The target is a DUF503 domain-containing protein from a Nitrospirota bacterium, possibly one domain of the full protein. The binder is a 116-residue nanobody.

Target sequence: MFVGILSLELYFPGSGSLKSKRFVLRSIKDRLKKLNVSVAEEPNNLWQKSMLTVACVANDKTQIFSTFETVQKMVLSNGEVELLNSQMEIL

Starting nanobody: QVQLQESGGGLVQAGGSLRLSCVASGRTANSFIKVWFRQAPGKERKFVAAIFGGSTDYAESVKGRFTISRDNAKNTVHLQMNSLKPEDTAVYYCHSPDSDGDGHYWGKGTQVTVSS

The site on the target has a helical face, running from Lys61 to Leu76, and a strand region comprising Leu6 and Ser86 to Ile90. Numbering is sequential along each chain and follows no antibody scheme. Every structure and binding outcome here is computed, and nothing has been measured.

Each mutant is made from the template, the best design so far, and compared with it. Mutated residues always belong to the binder, and the partners they touch belong to the target.

## Mutant 1: F52L

Problem: Phe52 in CDR2 rests against target Leu6, Phe68, Gln72 and Met88. What happens to predicted binding in the F52L mutant?

Solution: It likely goes up, and this mutant becomes the template. Leu52 keeps Leu6 and Met88 but trades Phe68 and Gln72 for Ser86 and Gln87. The smaller hydrophobic side chain may fit better against the strand.

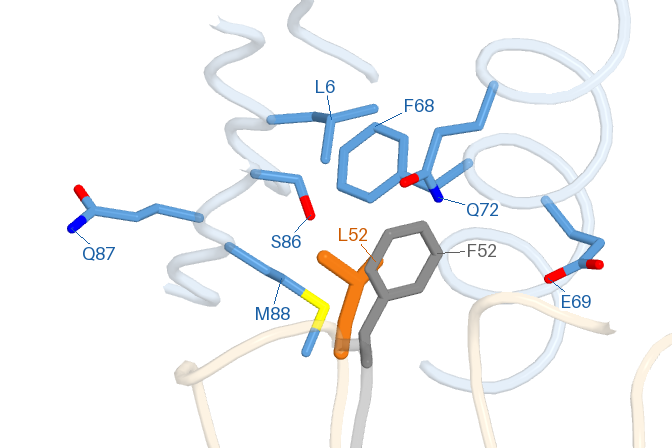
F52L, with the old side chain gray, the new one orange, and target residues, including Leu6, Phe68 and Met88, blue. Here and below, any dashes link polar atoms that lie close in one sampled model; the discussion ignores those that don't recur across predictions.

## Mutant 2: D57N and P97L

Problem: Asp57 in CDR2 forms a salt bridge with target Lys61, and Pro97 in CDR3 touches Phe65 and Ser66. Would D57N with P97L be expected to raise or lower binding?

Solution: Lower it, most likely. Asn57 hydrogen-bonds to Lys61, Leu97 moves to Glu69, and the pose shifts, costing binder Phe32 its backbone bond to Glu69. Losing proline's rigidity may contribute, though neither mutation is tested alone.

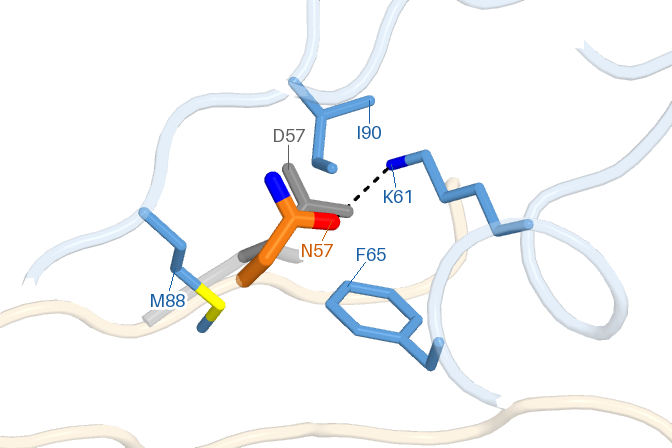
D57N beside target Lys61, Phe65 and Ile90.

## Mutant 3: S55A and S99D

Problem: Ser55 in CDR2 hydrogen-bonds to the backbone of target Met88, and Ser99 in CDR3 touches Glu69 and Thr70. What do S55A and S99D do to predicted affinity?

Solution: They reduce it sharply. Ala55 bonds through its backbone to Ser86 instead, and Asp99 only grazes the helix. Both the missing hydroxyl and a negative charge near Glu69 are plausible causes.

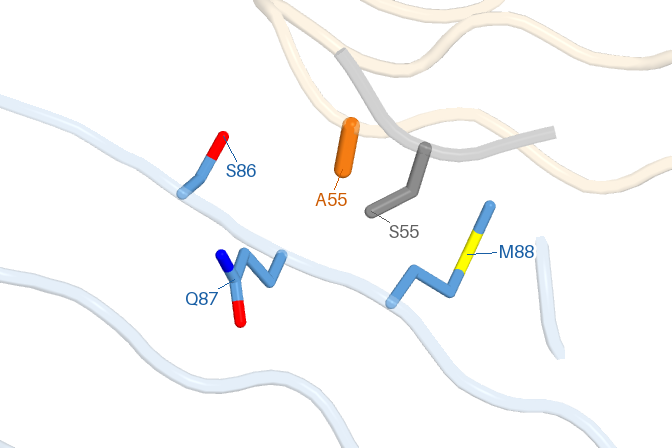
S55A beside target Ser86, Gln87 and Met88.

## Mutant 4: V35W and S99K

Problem: Val35 in CDR1 touches target Phe65, while Ser99 lies against Glu69 and Thr70. What happens to modelled binding with V35W and S99K?

Solution: It likely falls a long way. No reliable binding arrangement emerges, so there are no contacts to interpret. Tryptophan might be too bulky beside Phe65.

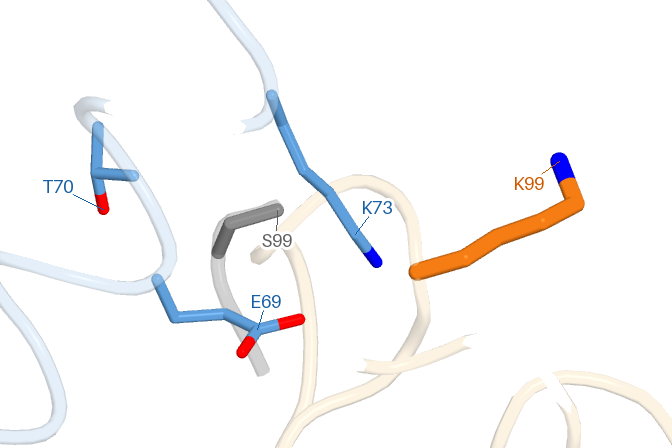
S99K, laid onto the template's pose, near target Glu69, Thr70 and Lys73.

## Mutant 5: D57Y and S99G

Problem: Asp57 pairs with target Lys61 and touches Ile90, and Ser99 meets Glu69 and Thr70. Should D57Y with S99G raise or lower predicted binding?

Solution: Lower it, most likely. Tyr57 gives up the salt bridge but hydrogen-bonds to the Ile90 backbone, and the Gly99 backbone bonds to Thr70. Binder Ser55 loses its packing against Met88, so the large ring may disturb CDR2.

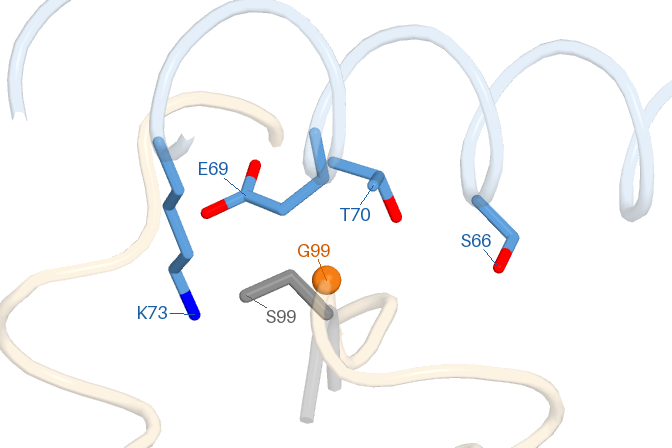
S99G near target Ser66, Glu69 and Thr70.

## Mutant 6: S31I and L52I

Problem: Ser31 in CDR1 just brushes target Glu69, and Leu52 contacts Leu6 and Ser86 to Met88. What do S31I and L52I do to computed affinity?

Solution: They reduce it greatly, and the nanobody cannot be placed with confidence. Either isoleucine could be a poor fit, but there are no contacts to settle it.

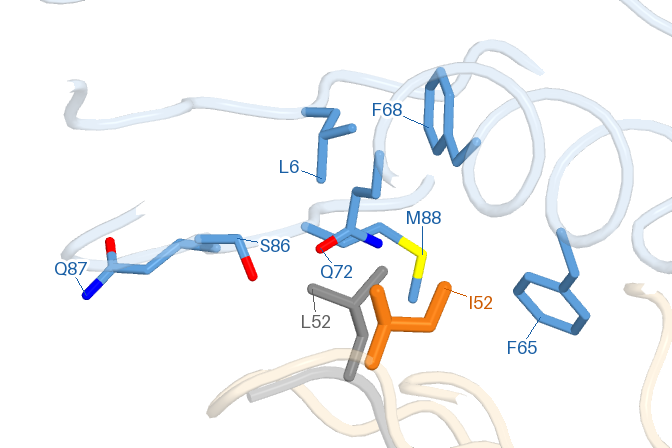
L52I among target Leu6, Phe68 and Met88.

## Mutant 7: L52I

Problem: Leu52 sits against target Leu6, Ser86, Gln87 and Met88. What happens to predicted binding with L52I alone?

Solution: It likely goes down. Ile52 retains only Met88, and new hydrogen bonds from binder Gly54 and Ser55 to the strand apparently do not compensate. Isoleucine matches leucine in size but branches nearer the backbone, so shape seems to matter.

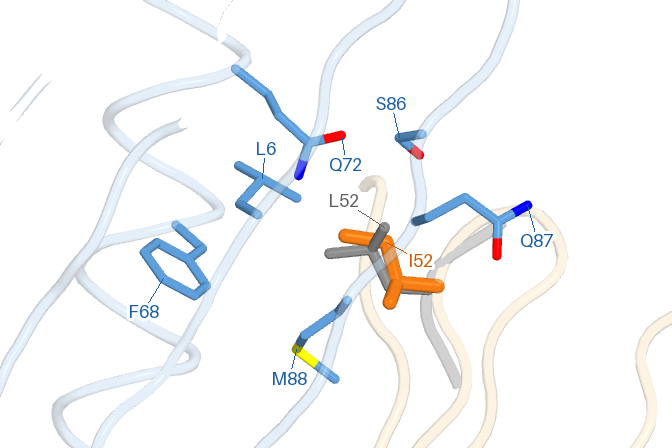
L52I beside target Leu6, Ser86, Gln87 and Met88.

## Mutant 8: S31A and A50L

Problem: Ser31 lightly touches target Glu69, and Ala50 in CDR2 lies against Phe65. Would S31A with A50L be expected to raise or lower binding?

Solution: Lower it greatly, most likely, with no dependable model of the complex. Leucine may overfill the space beside Phe65, although its effect is not isolated.

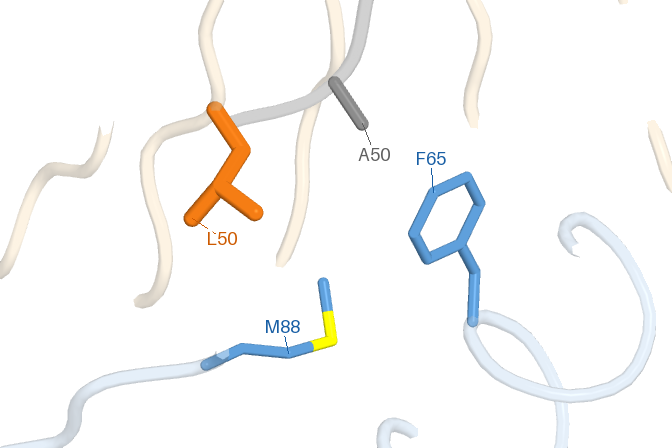
A50L beside target Phe65 and Met88.

## Mutant 9: H95F and D98G

Problem: In the template, neither His95 nor Asp98 of CDR3 has a lasting target contact. What do H95F and D98G do to predicted affinity?

Solution: They raise it, and both enter the template. Phe95 settles against Thr62, while the backbones of binder Gly98 and Asp100 hydrogen-bond to Ser66 and Thr70 respectively. A nonpolar ring and a more flexible loop may together seat CDR3 on the helix.

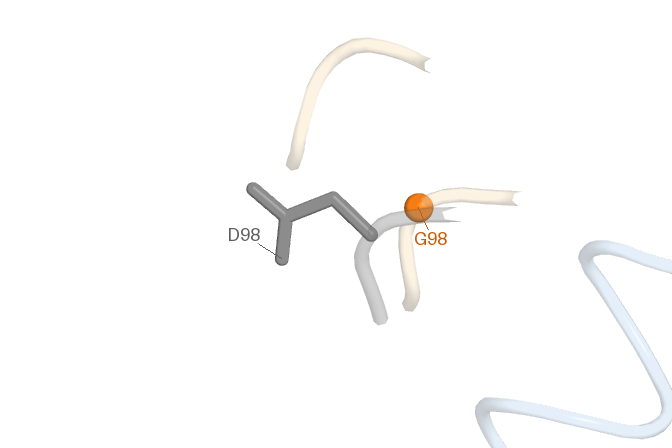
D98G, with no target residue close enough to be drawn.

## Mutant 10: L52I and S99N

Problem: Leu52 now touches target Leu6, Ser86 and Met88, and Ser99 meets Glu69 and Thr70. What happens to modelled binding with L52I and S99N?

Solution: It likely goes down. Asn99 hydrogen-bonds to Lys73, while Ile52 exchanges Leu6 and Ser86 for Gln72. Poorer strand packing may be responsible, as with L52I alone.

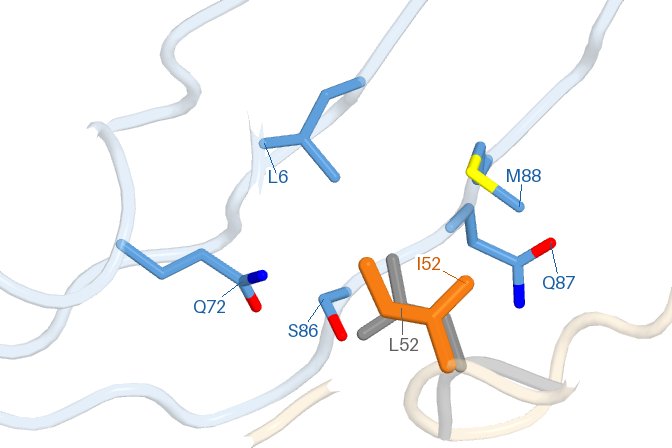
L52I near target Leu6, Gln72 and Met88.

## Mutant 11: L52G and D100S

Problem: Leu52 contacts target Leu6, Ser86 and Met88, and Asp100 in CDR3 bonds through its backbone to Thr70. Should L52G with D100S raise or lower predicted binding?

Solution: Lower it, most likely. Ser100 preserves the backbone bond, but Gly52 scarcely reaches the strand. Lost hydrophobic packing is the likelier explanation.

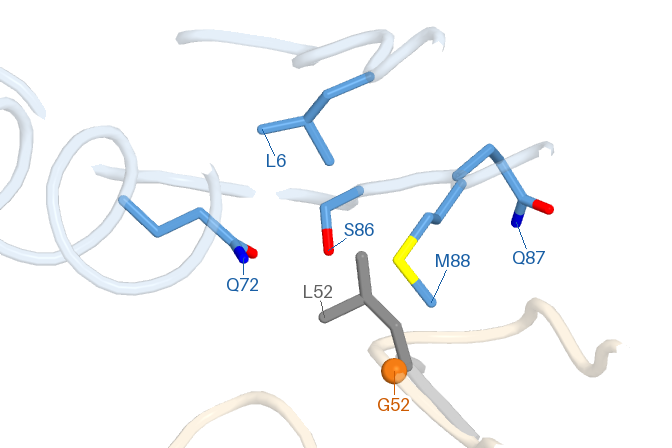
L52G near target Leu6, Ser86 and Met88.

## Mutant 12: I33F

Problem: Ile33 in CDR1 touches target Phe65 and Phe68, and its backbone bonds to Glu69. What does I33F do to computed affinity?

Solution: It leaves it about the same, and the template keeps Ile33. Phe33 holds those contacts and adds Met88, while binder Ser55 stops packing there. The gain and loss may cancel.

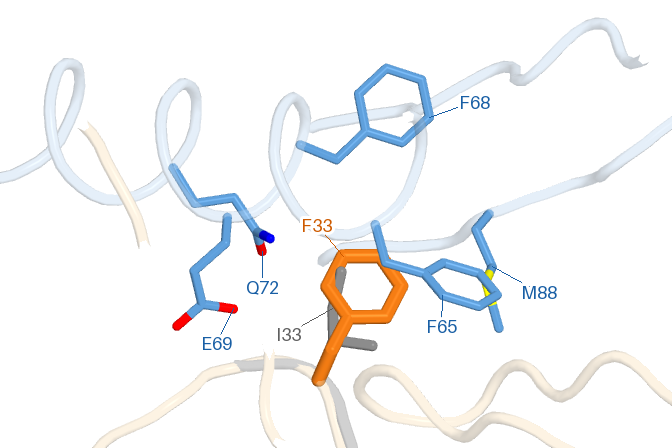
I33F among target Phe65, Phe68 and Met88.

## Mutant 13: D57Y and S99H

Problem: Asp57 meets target Lys61 and Ile90, and Ser99 meets Glu69 and Thr70. What happens to predicted binding with D57Y and S99H?

Solution: It likely goes down. His99 adds contact with Lys73 and Tyr57 bonds to the Ile90 backbone, but binder Ser55 loses its hold on Met88. Tyrosine again may unsettle CDR2.

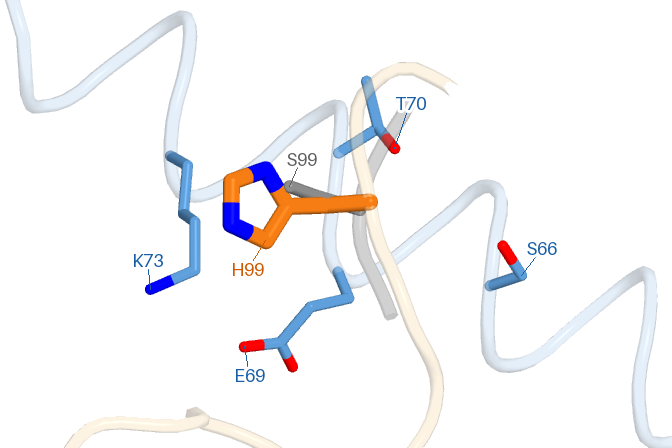
S99H beside target Glu69, Thr70 and Lys73.

## Mutant 14: S99G

Problem: Ser99 rests on target Glu69 and Thr70. Would S99G alone be expected to raise or lower binding?

Solution: Neither; predicted binding hardly moves, and the template stays. Gly99 makes only faint contact, while binder Asp102 gains a salt bridge to Lys73. The serine seems dispensable, which points toward D57Y in mutant 5, although that template differs.

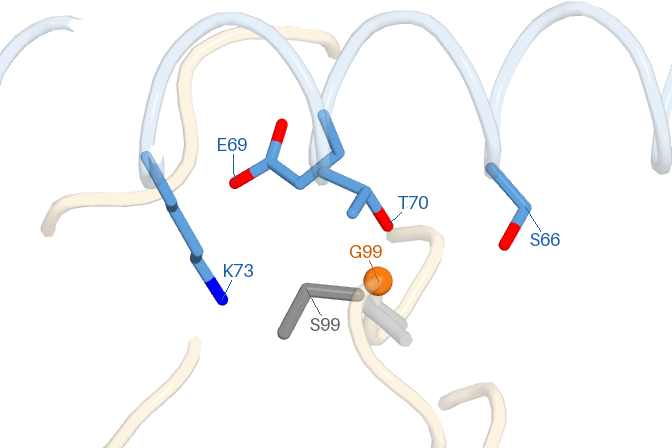
S99G near target Glu69, Thr70 and Lys73.

## Mutant 15: F32H and D57T

Problem: Phe32 in CDR1 lies across target Glu69, Gln72, Lys73 and Leu76, with a backbone bond to Glu69. Asp57 pairs with Lys61. What do F32H and D57T do to predicted affinity?

Solution: They raise it, and both join the template. His32 keeps the old contacts, and both it and binder Ser31 add hydrogen bonds to Glu69. Thr57 only skims the strand, so the salt bridge appears nonessential. Better polar partners for Glu69 may explain the gain, but neither mutation is isolated.

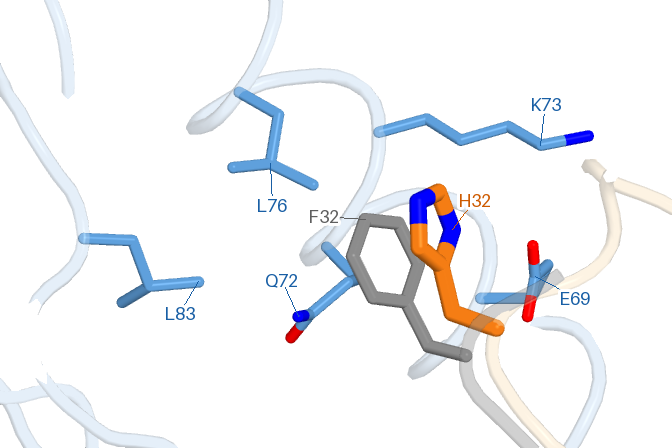
F32H beside target Glu69, Gln72, Lys73 and Leu76.

## Mutant 16: T28A

Problem: Thr28 in CDR1 makes no consistent target contact. What happens to modelled binding in the T28A mutant?

Solution: It likely stays put, and the mutation is not kept. Ala28 makes no consistent contact either, so the position probably lies outside the interface.

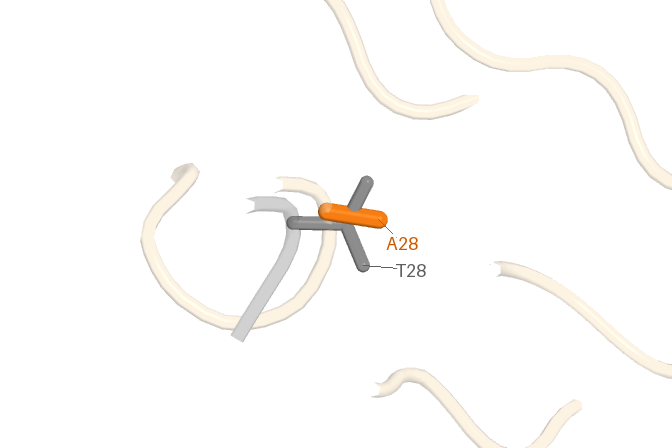
T28A, with no target residue near enough to show.

## Mutant 17: S55F and F95Y

Problem: Ser55 touches target Gln87 and bonds to the Met88 backbone, while Phe95 contacts Thr62 and Phe65. Should S55F with F95Y raise or lower predicted binding?

Solution: Lower it steeply, most likely. Tyr95 keeps its partners and bonds to the Thr62 backbone, but Phe55 moves to Asn85 and Ser86. As in mutant 3, losing the serine hydroxyl may be costly, even though binder Thr57 now bonds to Met88.

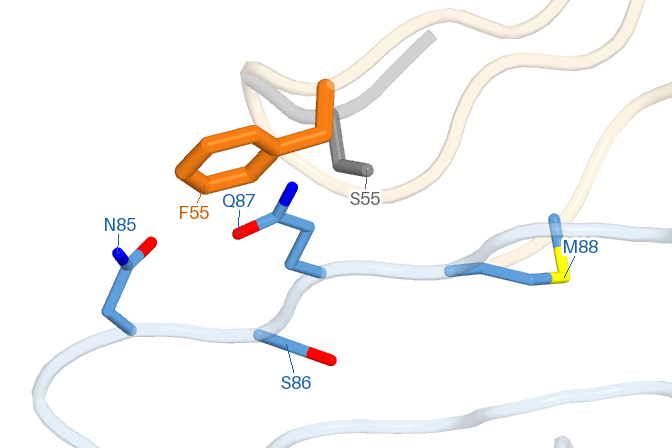
S55F beside target Asn85, Ser86, Gln87 and Met88.

## Mutant 18: L52A and G98E

Problem: Leu52 now touches target Gln72, Ser86 and Met88, and the Gly98 backbone bonds to Ser66. What do L52A and G98E do to computed affinity?

Solution: They reduce it sharply. Ala52 reaches only Met88, Glu98 swaps the Ser66 bond for a salt bridge to Lys73, and binder Ser31 loses its bond to Glu69. The new charge pair apparently cannot offset these losses.

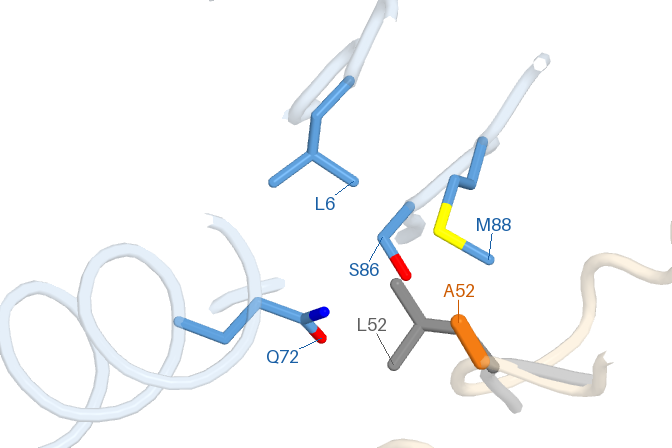
L52A near target Gln72, Ser86 and Met88.

## Mutant 19: P97V and S99N

Problem: Pro97 lies against target Phe65, Ser66 and Glu69, and Ser99 touches Thr70. What happens to predicted binding with P97V and S99N?

Solution: It likely goes down. Val97 loses Phe65, the Asn99 backbone bonds to Lys73, and CDR1 loses contacts with Phe68 and Gln72. As in mutant 2, proline may be holding CDR3 in a useful shape.

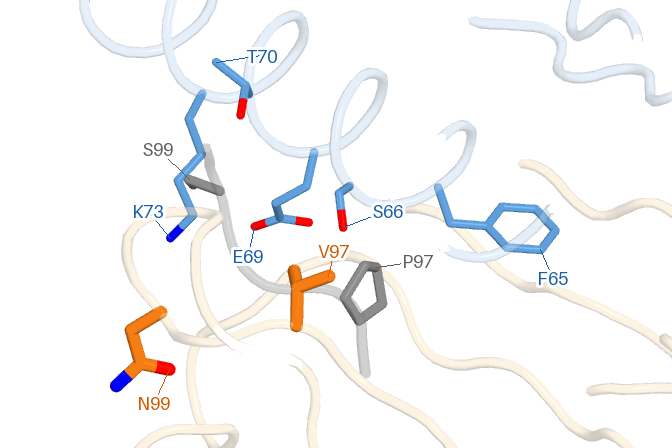
P97V and S99N near target Phe65, Ser66, Thr70 and Lys73.

## The best design

Mutant 15 is the best overall. It carries F32H, F52L, D57T, H95F and D98G, and is predicted to bind far better than the starting nanobody.

Final sequence: QVQLQESGGGLVQAGGSLRLSCVASGRTANSHIKVWFRQAPGKERKFVAAILGGSTTYAESVKGRFTISRDNAKNTVHLQMNSLKPEDTAVYYCFSPGSDGDGHYWGKGTQVTVSS

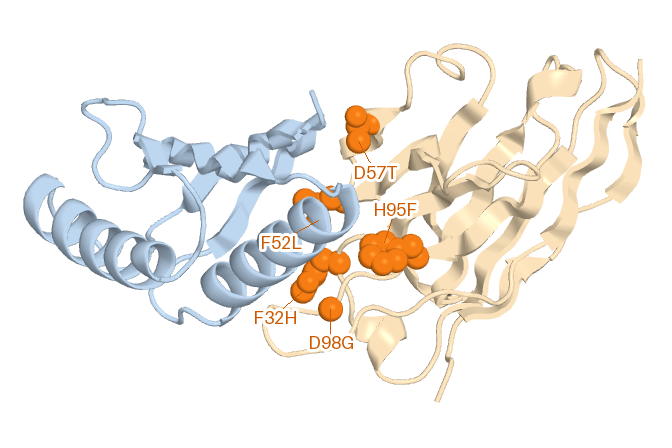
The whole final complex, with the target pale blue, the binder pale orange, and side chains that differ from the start as orange spheres.

## What this target wants

The predictions favor a nonpolar cluster around target Phe65, supplied by binder Ile33, Val35, Phe37, Phe47, Ala50, Phe95 and Pro97. Along the helix, they favor hydrogen bonds from binder Ser31, His32 and the Ile33 backbone to target Glu69, and from the backbones of binder Gly98 and Asp100 to target Ser66 and Thr70. At the strand, they favor leucine at binder position 52 against target Met88, and a small hydroxyl side chain at 55 to bond with that residue's backbone.

The binder appears to tolerate Ala28, Phe33 or Gly99, and to manage without a salt bridge to target Lys61. The clearest thing to avoid is isoleucine at 52. Paired mutations argue more tentatively against shrinking 52, adding bulk at 35 or 50, placing tyrosine at 57, and replacing Ser55, Pro97 or Gly98.